# Designing a minibinder against phage regulatory protein CII

The target was phage regulatory protein CII (CP76) from Xenorhabdus.

Target sequence: MKHEHWHIEKQPQWYSRVVKQMITKLSGGYKEAAEWLGITENSVYNRLRDEGDQVFPVGFAEVIQRACGELLLVEEMARRAGGVFVPSPEVEVDREDIAAKFHELVGKMGELAHRWNEFTADGVIDQQEREELNYIGEQLQVLTLGYLSLSYRYFCPSEKGNAPDSRSEASVRQKQCVE

Starting binder: MEEHKKLMDEKFGLSPESFDKFFDFMKSAVRKHNPDISEKEVESQALALMWLLQTNGKRLGGSFTDDSLEKMIEVNS

The predicted pose of the binder on its target:
Amino acid sequence: MKHEHWHIEKQPQWYSRVVKQMITKLSGGYKEAAEWLGITENSVYNRLRDEGDQVFPVGFAEVIQRACGELLLVEEMARRAGGVFVPSPEVEVDREDIAAKFHELVGKMGELAHRWNEFTADGVIDQQEREELNYIGEQLQVLTLGYLSLSYRYFCPSEKGNAPDSRSEASVRQKQCVE
Amino acid sequence: MEEHKKLMDEKFGLSPESFDKFFDFMKSAVRKHNPDISEKEVESQALALMWLLQTNGKRLGGSFTDDSLEKMIEVNS
Repeated sequence: MKHEHWHIEKQPQWYSRVVKQMITKLSGGYKEAAEWLGITENSVYNRLRDEGDQVFPVGFAEVIQRACGELLLVEEMARRAGGVFVPSPEVEVDREDIAAKFHELVGKMGELAHRWNEFTADGVIDQQEREELNYIGEQLQVLTLGYLSLSYRYFCPSEKGNAPDSRSEASVRQKQCVE
Repeated sequence: MEEHKKLMDEKFGLSPESFDKFFDFMKSAVRKHNPDISEKEVESQALALMWLLQTNGKRLGGSFTDDSLEKMIEVNS
């Protein structure tokens, strides 16, 4: 009788690929990555190759993600879990921002409906059409979550306390200037 | 339509009266963006948007209820 069980590789291939992508976003590449992490270039390489037993810890990946200025890792994790990542707004939210996001959402729903009708008109959806519908669907989901997040930042008392405001910005700028 | 109205009340606490307000508002927004589509298409898109907002709102810890709908309409008018 055969039994199947979970087999865990040293680290998933998608993870290694995303970390390599983040490293290529650094102007100094692997040398710069090694500098950020306080390890040798060879150590960075050895932790990302398929062979061997050295892993690239998630803590290292968080450092590289922060250094490269793009959220590639968290975005890929969200996508692979069947979701989308929506960053929190960094600026003060007002009613015009919420209304603008709402109108983008309504427009994207119309775009999805239009493209779906167009692509299904002949009874077949090809691979390129499927990819386009999936992309529009992902954009729609990002807009939905973005709209709700902005709304909560504006209308929910506990969320208003967490939003960047002029007082928080002034404190940071004042601290920098007081030197 | 009556099944959507019933489910919105049961799942999110959106009364039938508030459902009608939400639906009318969403239809108006859809017509503004898509003036050339049929009323059937307007209704379909409006319902889809309502469900999208309510289900994702509930997942994030807050969907539109009778109490919050008026503010949503005002902000997005």

All structures and outcomes here were predicted by computation, and none was measured.

## Positions 74 and 45

When E to D at position 74 was introduced into the starting binder, predicted binding held steady. In binder helix 4, either acid formed a salt bridge with target R95, so the shorter one apparently reached far enough. E74 was kept.

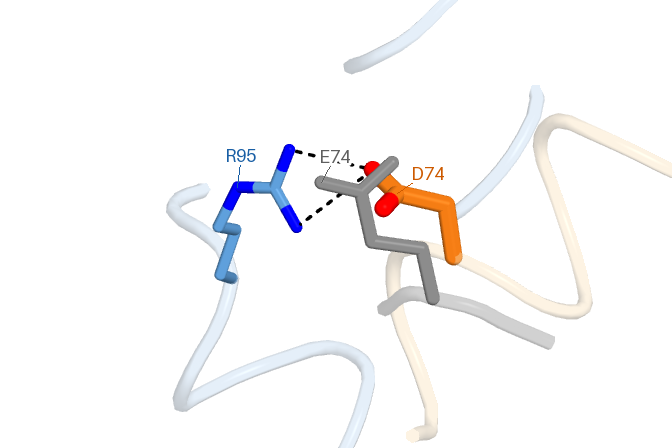
E to D at position 74 beside target R95, with the old side chain gray, the new one orange and target residues blue. Only one of the repeated predictions is pictured each time, with dashes for its possible hydrogen bonds; the description keeps to bonds found in a majority of the models.

The computed effect of Q to S at position 45, in binder helix 3, was negligible. Glutamine had lain against target M109 and A113, whereas serine reached only M109. Binder V30 and N34 gained contacts around target V106 as others were lost elsewhere, perhaps an even trade. Q45 stayed.

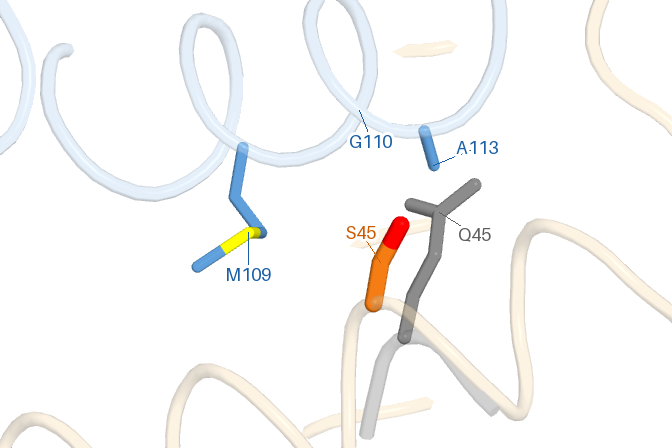
Q to S at position 45, with target M109, G110 and A113.

## Helix 3 and its neighboring helices

Under three replacements, F to Y at position 25, L to Q at position 49 and R to K at position 59, the modelled interface became far weaker. No reliable pose emerged, and all were dropped. Binder F25 had rested on target F102, L49 had sat against target L105, V106 and M109, and R59 had only grazed the target. Adding polar groups at greasy contacts was plausibly costly, but the effects could not be separated.

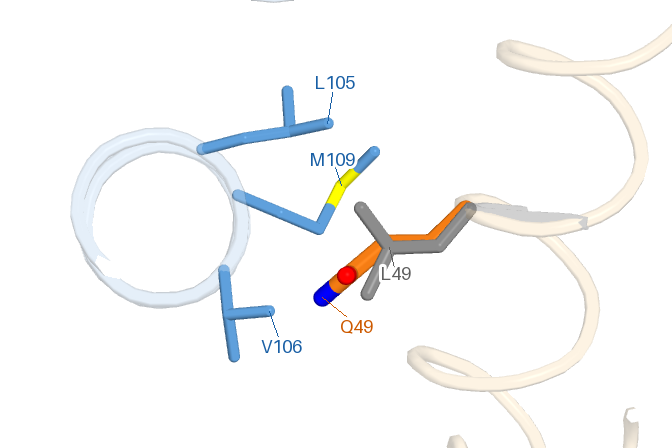
L to Q at position 49, with target L105, V106 and M109.

The predicted verdict on N to S at position 76 was improved binding. Near the binder's C terminus, serine kept the hydrogen bond to target Y147 and the contact with F102, while no longer packing against Y147. Binder E74 also gained a backbone hydrogen bond to target R95. The smaller side chain may have let helix 4 settle more comfortably. This became the best design so far.

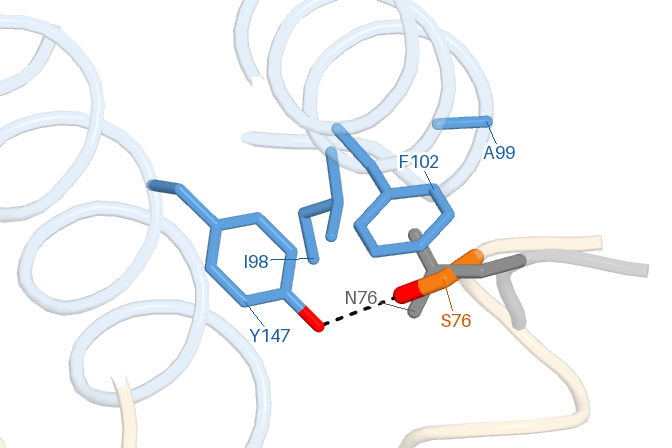
N to S at position 76, with target I98, A99, F102 and Y147.

Carrying N to Q at position 56, the binder was expected to attach about as firmly as the best design so far. Both amides lay against target T144 and L145, but glutamine lost asparagine's hydrogen bond to target Q141. That bond appeared dispensable, though N56 was retained.

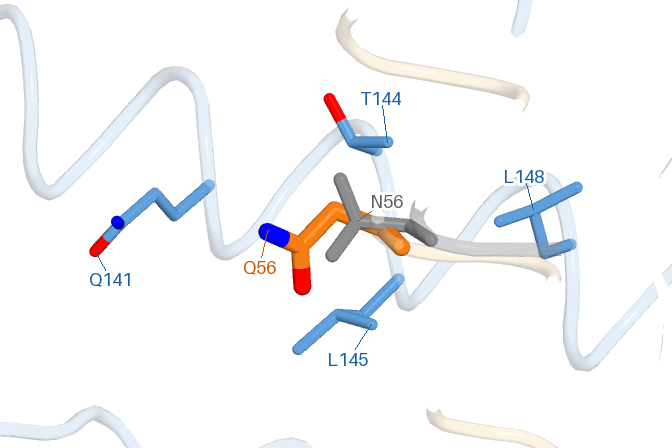
N to Q at position 56, with target Q141, T144, L145 and L148.

For the design with L to E at position 49, L to W at position 52 and L to A at position 60, predicted binding deteriorated sharply. The binder could not be placed with confidence, and the set was discarded. These helix 3 leucines had covered a largely hydrophobic stretch of the target, from L105 and M109 through L140 to L148 and Y152. A buried charge, excess bulk or lost packing could each have been responsible.

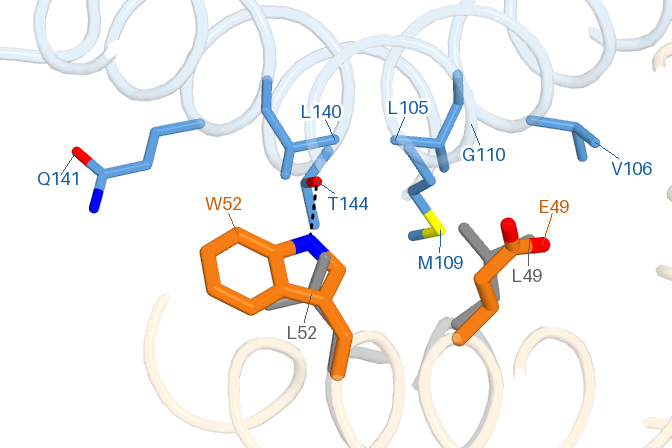
L to W at position 52 and L to E at position 49, with target residues including L105, M109, L140 and T144.

## Helices 2 and 4

When H to N at position 33, M to F at position 72 and E to D at position 74 entered together, computed binding improved. Binder M72 had only brushed target Y147 and F155, whereas F72 packed against target S151, Y152 and F155, an aromatic patch suited to a ring. D74 formed a salt bridge with target R95, where E74 had made a backbone hydrogen bond. N33 touched only target V106. The shares of credit were unclear, and all three were carried into the new best design so far.

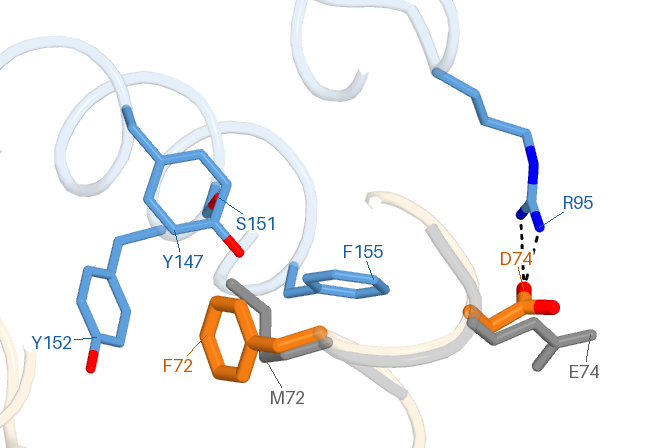
M to F at position 72 and E to D at position 74, with target R95, Y147, S151, Y152 and F155.

Reversing one of these, N to H at position 33, had no clear predicted effect. Histidine recovered its hydrogen bond to the backbone of target H103 and its packing on H103 and G107, apparently to little benefit. The preceding gain therefore probably came from helix 4, where D74 alone had earlier been neutral, although F72 was never tried by itself. N33 remained.

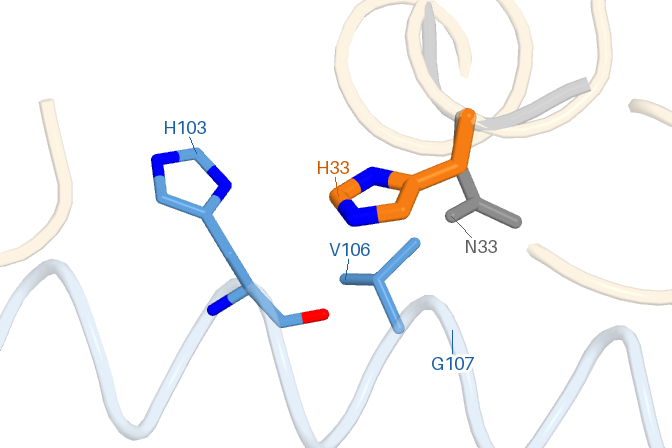
N to H at position 33, with target H103, V106 and G107.

Under N to M at position 33, the modelled interface became neither stronger nor weaker. Methionine, like asparagine, contacted only target V106. With three quite different side chains faring alike, this helix 2 position seemed permissive, and N33 stayed.

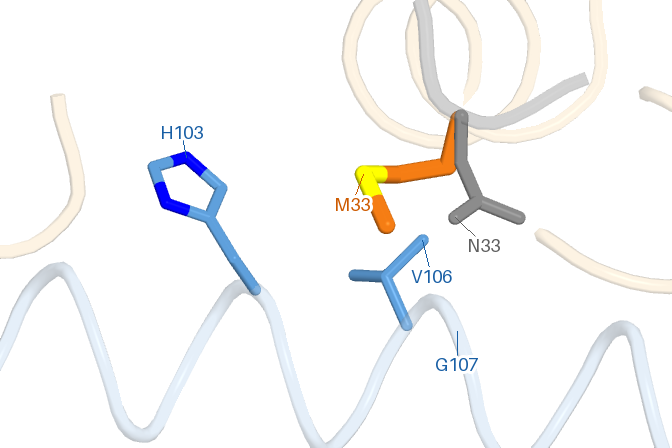
N to M at position 33, with target H103, V106 and G107.

## Along helices 3 and 4

The computed verdict on L to T at position 52 was reduced binding. Binder L52 had reached target L140, whereas threonine touched T144 instead. A short, beta-branched residue may have covered this surface poorly and suited the helix less well. It was not adopted.

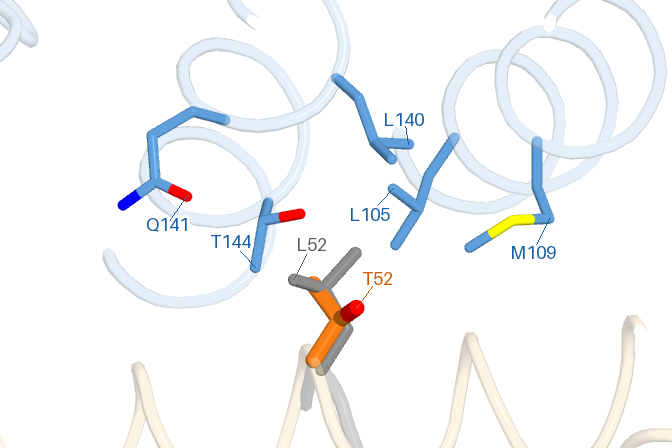
L to T at position 52, with target residues including L140, Q141 and T144.

Carrying L to S at position 49, K to L at position 71 and D to W at position 74, the binder was predicted to attach far less firmly. Serine gave up leucine's packing on target L105 and V106 and scarcely reached M109. L71 touched target F155 as lysine had, while W74 exchanged the salt bridge with target R95 for packing and a backbone hydrogen bond. Lost hydrophobic cover and lost charge pairing were both plausible causes, and none of the replacements was kept.

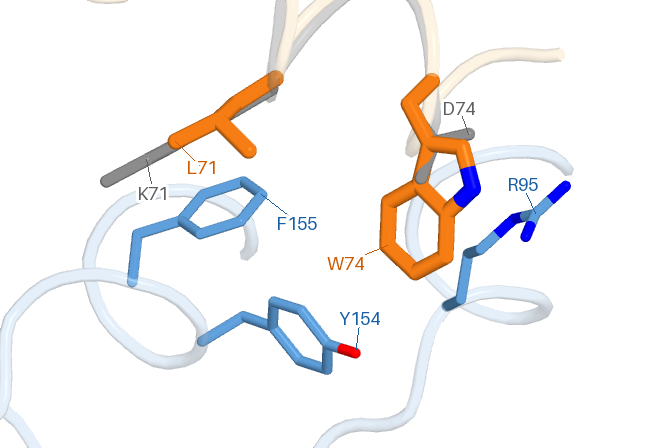
D to W at position 74 and K to L at position 71, with target R95, Y154 and F155.

For the design with L to Q at position 52, expected binding persisted about unchanged. Glutamine left target L140, as threonine had, but it packed on T144 and hydrogen-bonded to target Q141 and T144. Those bonds probably compensated, suggesting that a polar residue could serve here if it reached partners. L52 was retained.

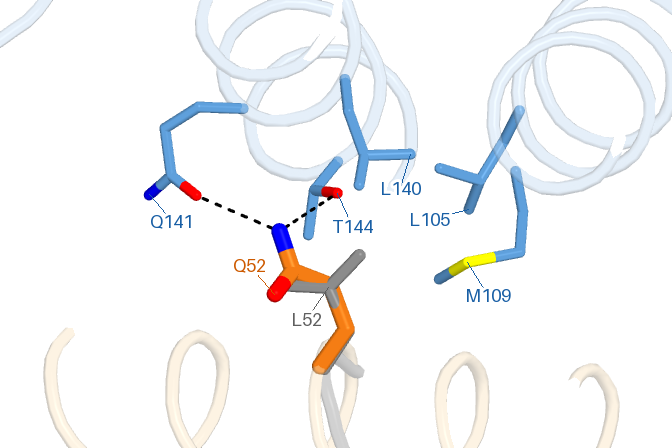
L to Q at position 52, with target residues including L140, Q141 and T144.

When G to V at position 57 was introduced, predicted binding declined. Glycine had hardly touched target L148 and Y152, and valine did pack on L148. However, binder G62 lost its backbone hydrogen bond to target Y152, and binder F64 and F72 lost contact with target L148 and S151, respectively. The branched side chain may have crowded its neighbors, so G57 stayed.

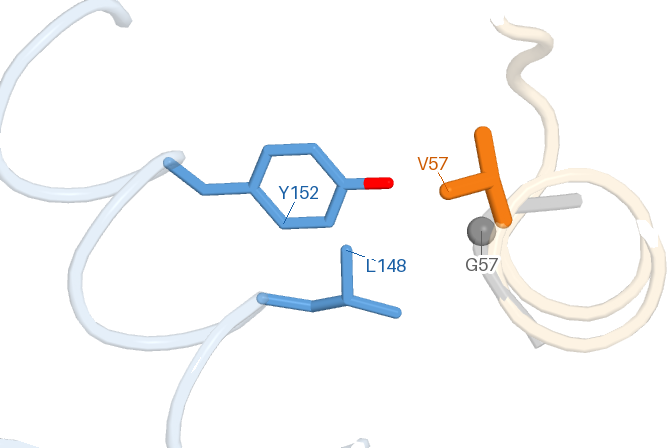
G to V at position 57, with target L148 and Y152.

The modelled effect of Q to E at position 45, L to Q at position 52 and F to Y at position 72 was strongly unfavorable. No dependable complex was obtained, and the set was dropped. Since Q52 alone had been tolerated, suspicion fell on the new charge near target M109, the added hydroxyl near target Y152 and F155, or the combination.

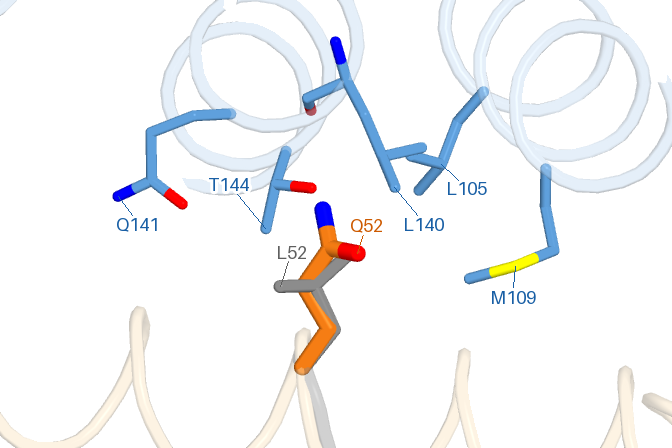
L to Q at position 52, with the variant laid onto the earlier design's pose, beside target residues including L140, Q141 and T144.

## Position 30 and the loop after helix 3

Under V to A at position 30, the predicted interface kept about the same strength. Both side chains, in binder helix 2, merely skimmed target V106, so there was presumably little to lose. V30 remained.

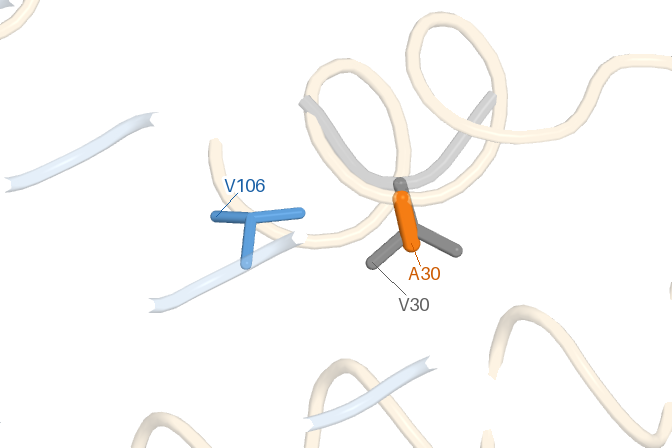
V to A at position 30, with target V106.

The computed verdict on G to W at position 62 was essentially unchanged binding. In this binder loop, tryptophan traded glycine's backbone hydrogen bond to target Y152 for packing on target L148, S151 and F155. Binder F72 also lost contact with Y152, so gains and losses may have cancelled. G62 was kept.

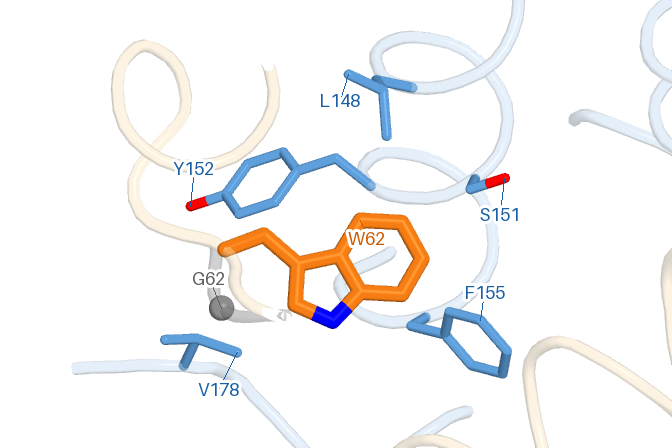
G to W at position 62, with target L148, S151, Y152, F155 and V178.

## The binding face of helix 3

Carrying L to F at position 49, the binder was expected to attach far less firmly. Phenylalanine kept leucine's contacts with target L105, V106 and M109 and added F102, while binder Q45 lost touch with M109. The contacts alone did not explain so large a drop, although a rigid ring may have fitted the site badly. L49 stayed, as every design that replaced it had fared far worse.

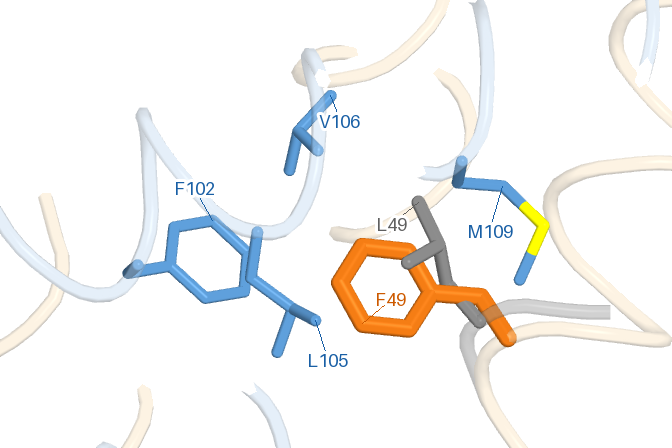
L to F at position 49, with target F102, L105, V106 and M109.

For the design with G to A at position 57, predicted binding improved. Like valine, alanine packed on target L148, brought binder F72 against target Y147 and cost binder G62 its hydrogen bond. Unlike valine, it preserved the contacts of binder F64 with target L148 and of F72 with target S151. A methyl group probably filled the gap without crowding, and alanine also favors helices. This replacement was kept.

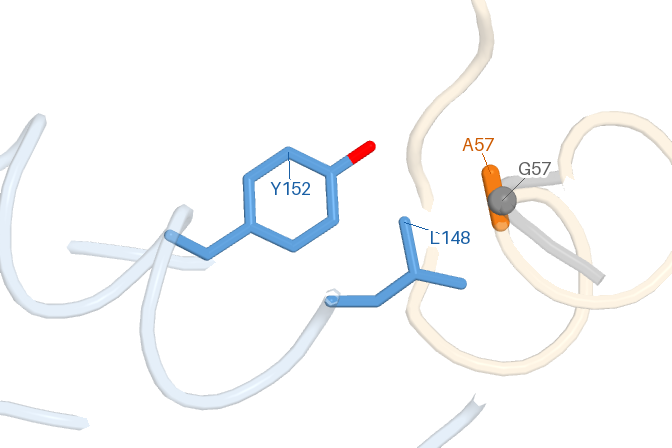
G to A at position 57, with target L148 and Y152.

## The whole interface

That design was the best overall, with a confidently modelled interface and far better predicted binding than the start. It carried the new residues N33, A57, F72, D74 and S76.

Final binder: MEEHKKLMDEKFGLSPESFDKFFDFMKSAVRKNNPDISEKEVESQALALMWLLQTNAKRLGGSFTDDSLEKFIDVSS

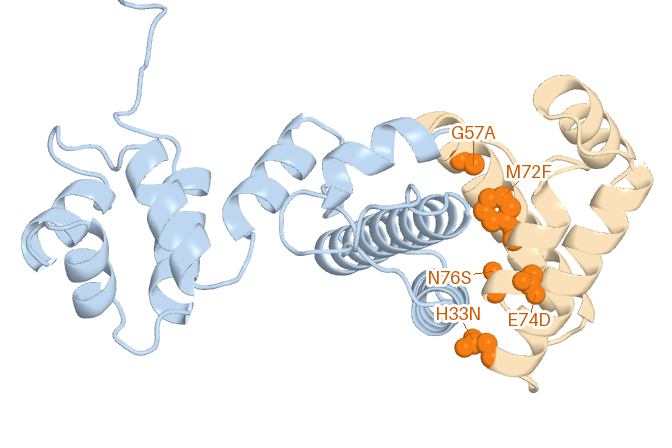
The final complex, with the target pale blue, the binder pale orange and side chains that differ from the start as orange spheres.

The predictions favored a hydrophobic face on binder helix 3, with leucine at position 49 against target L105, V106 and M109. Binder L53 and L60 extended this face toward target L148, and F25, M26 and A29 covered target F102, though none of these was varied alone. Position 52 accepted leucine or a glutamine able to hydrogen-bond, and position 57 did best with alanine.

In helix 4, the favored combination was phenylalanine at position 72 against the target's aromatic patch, an acid at 74 beside target R95, and serine at 76 bonded to target Y147. Binder positions 30, 33, 45, 56 and 62 tolerated the single replacements tried.

The predictions argued against phenylalanine at binder position 49, threonine at 52 and valine at 57. Polar or charged residues at 49 also looked risky, although they were seen only alongside other replacements.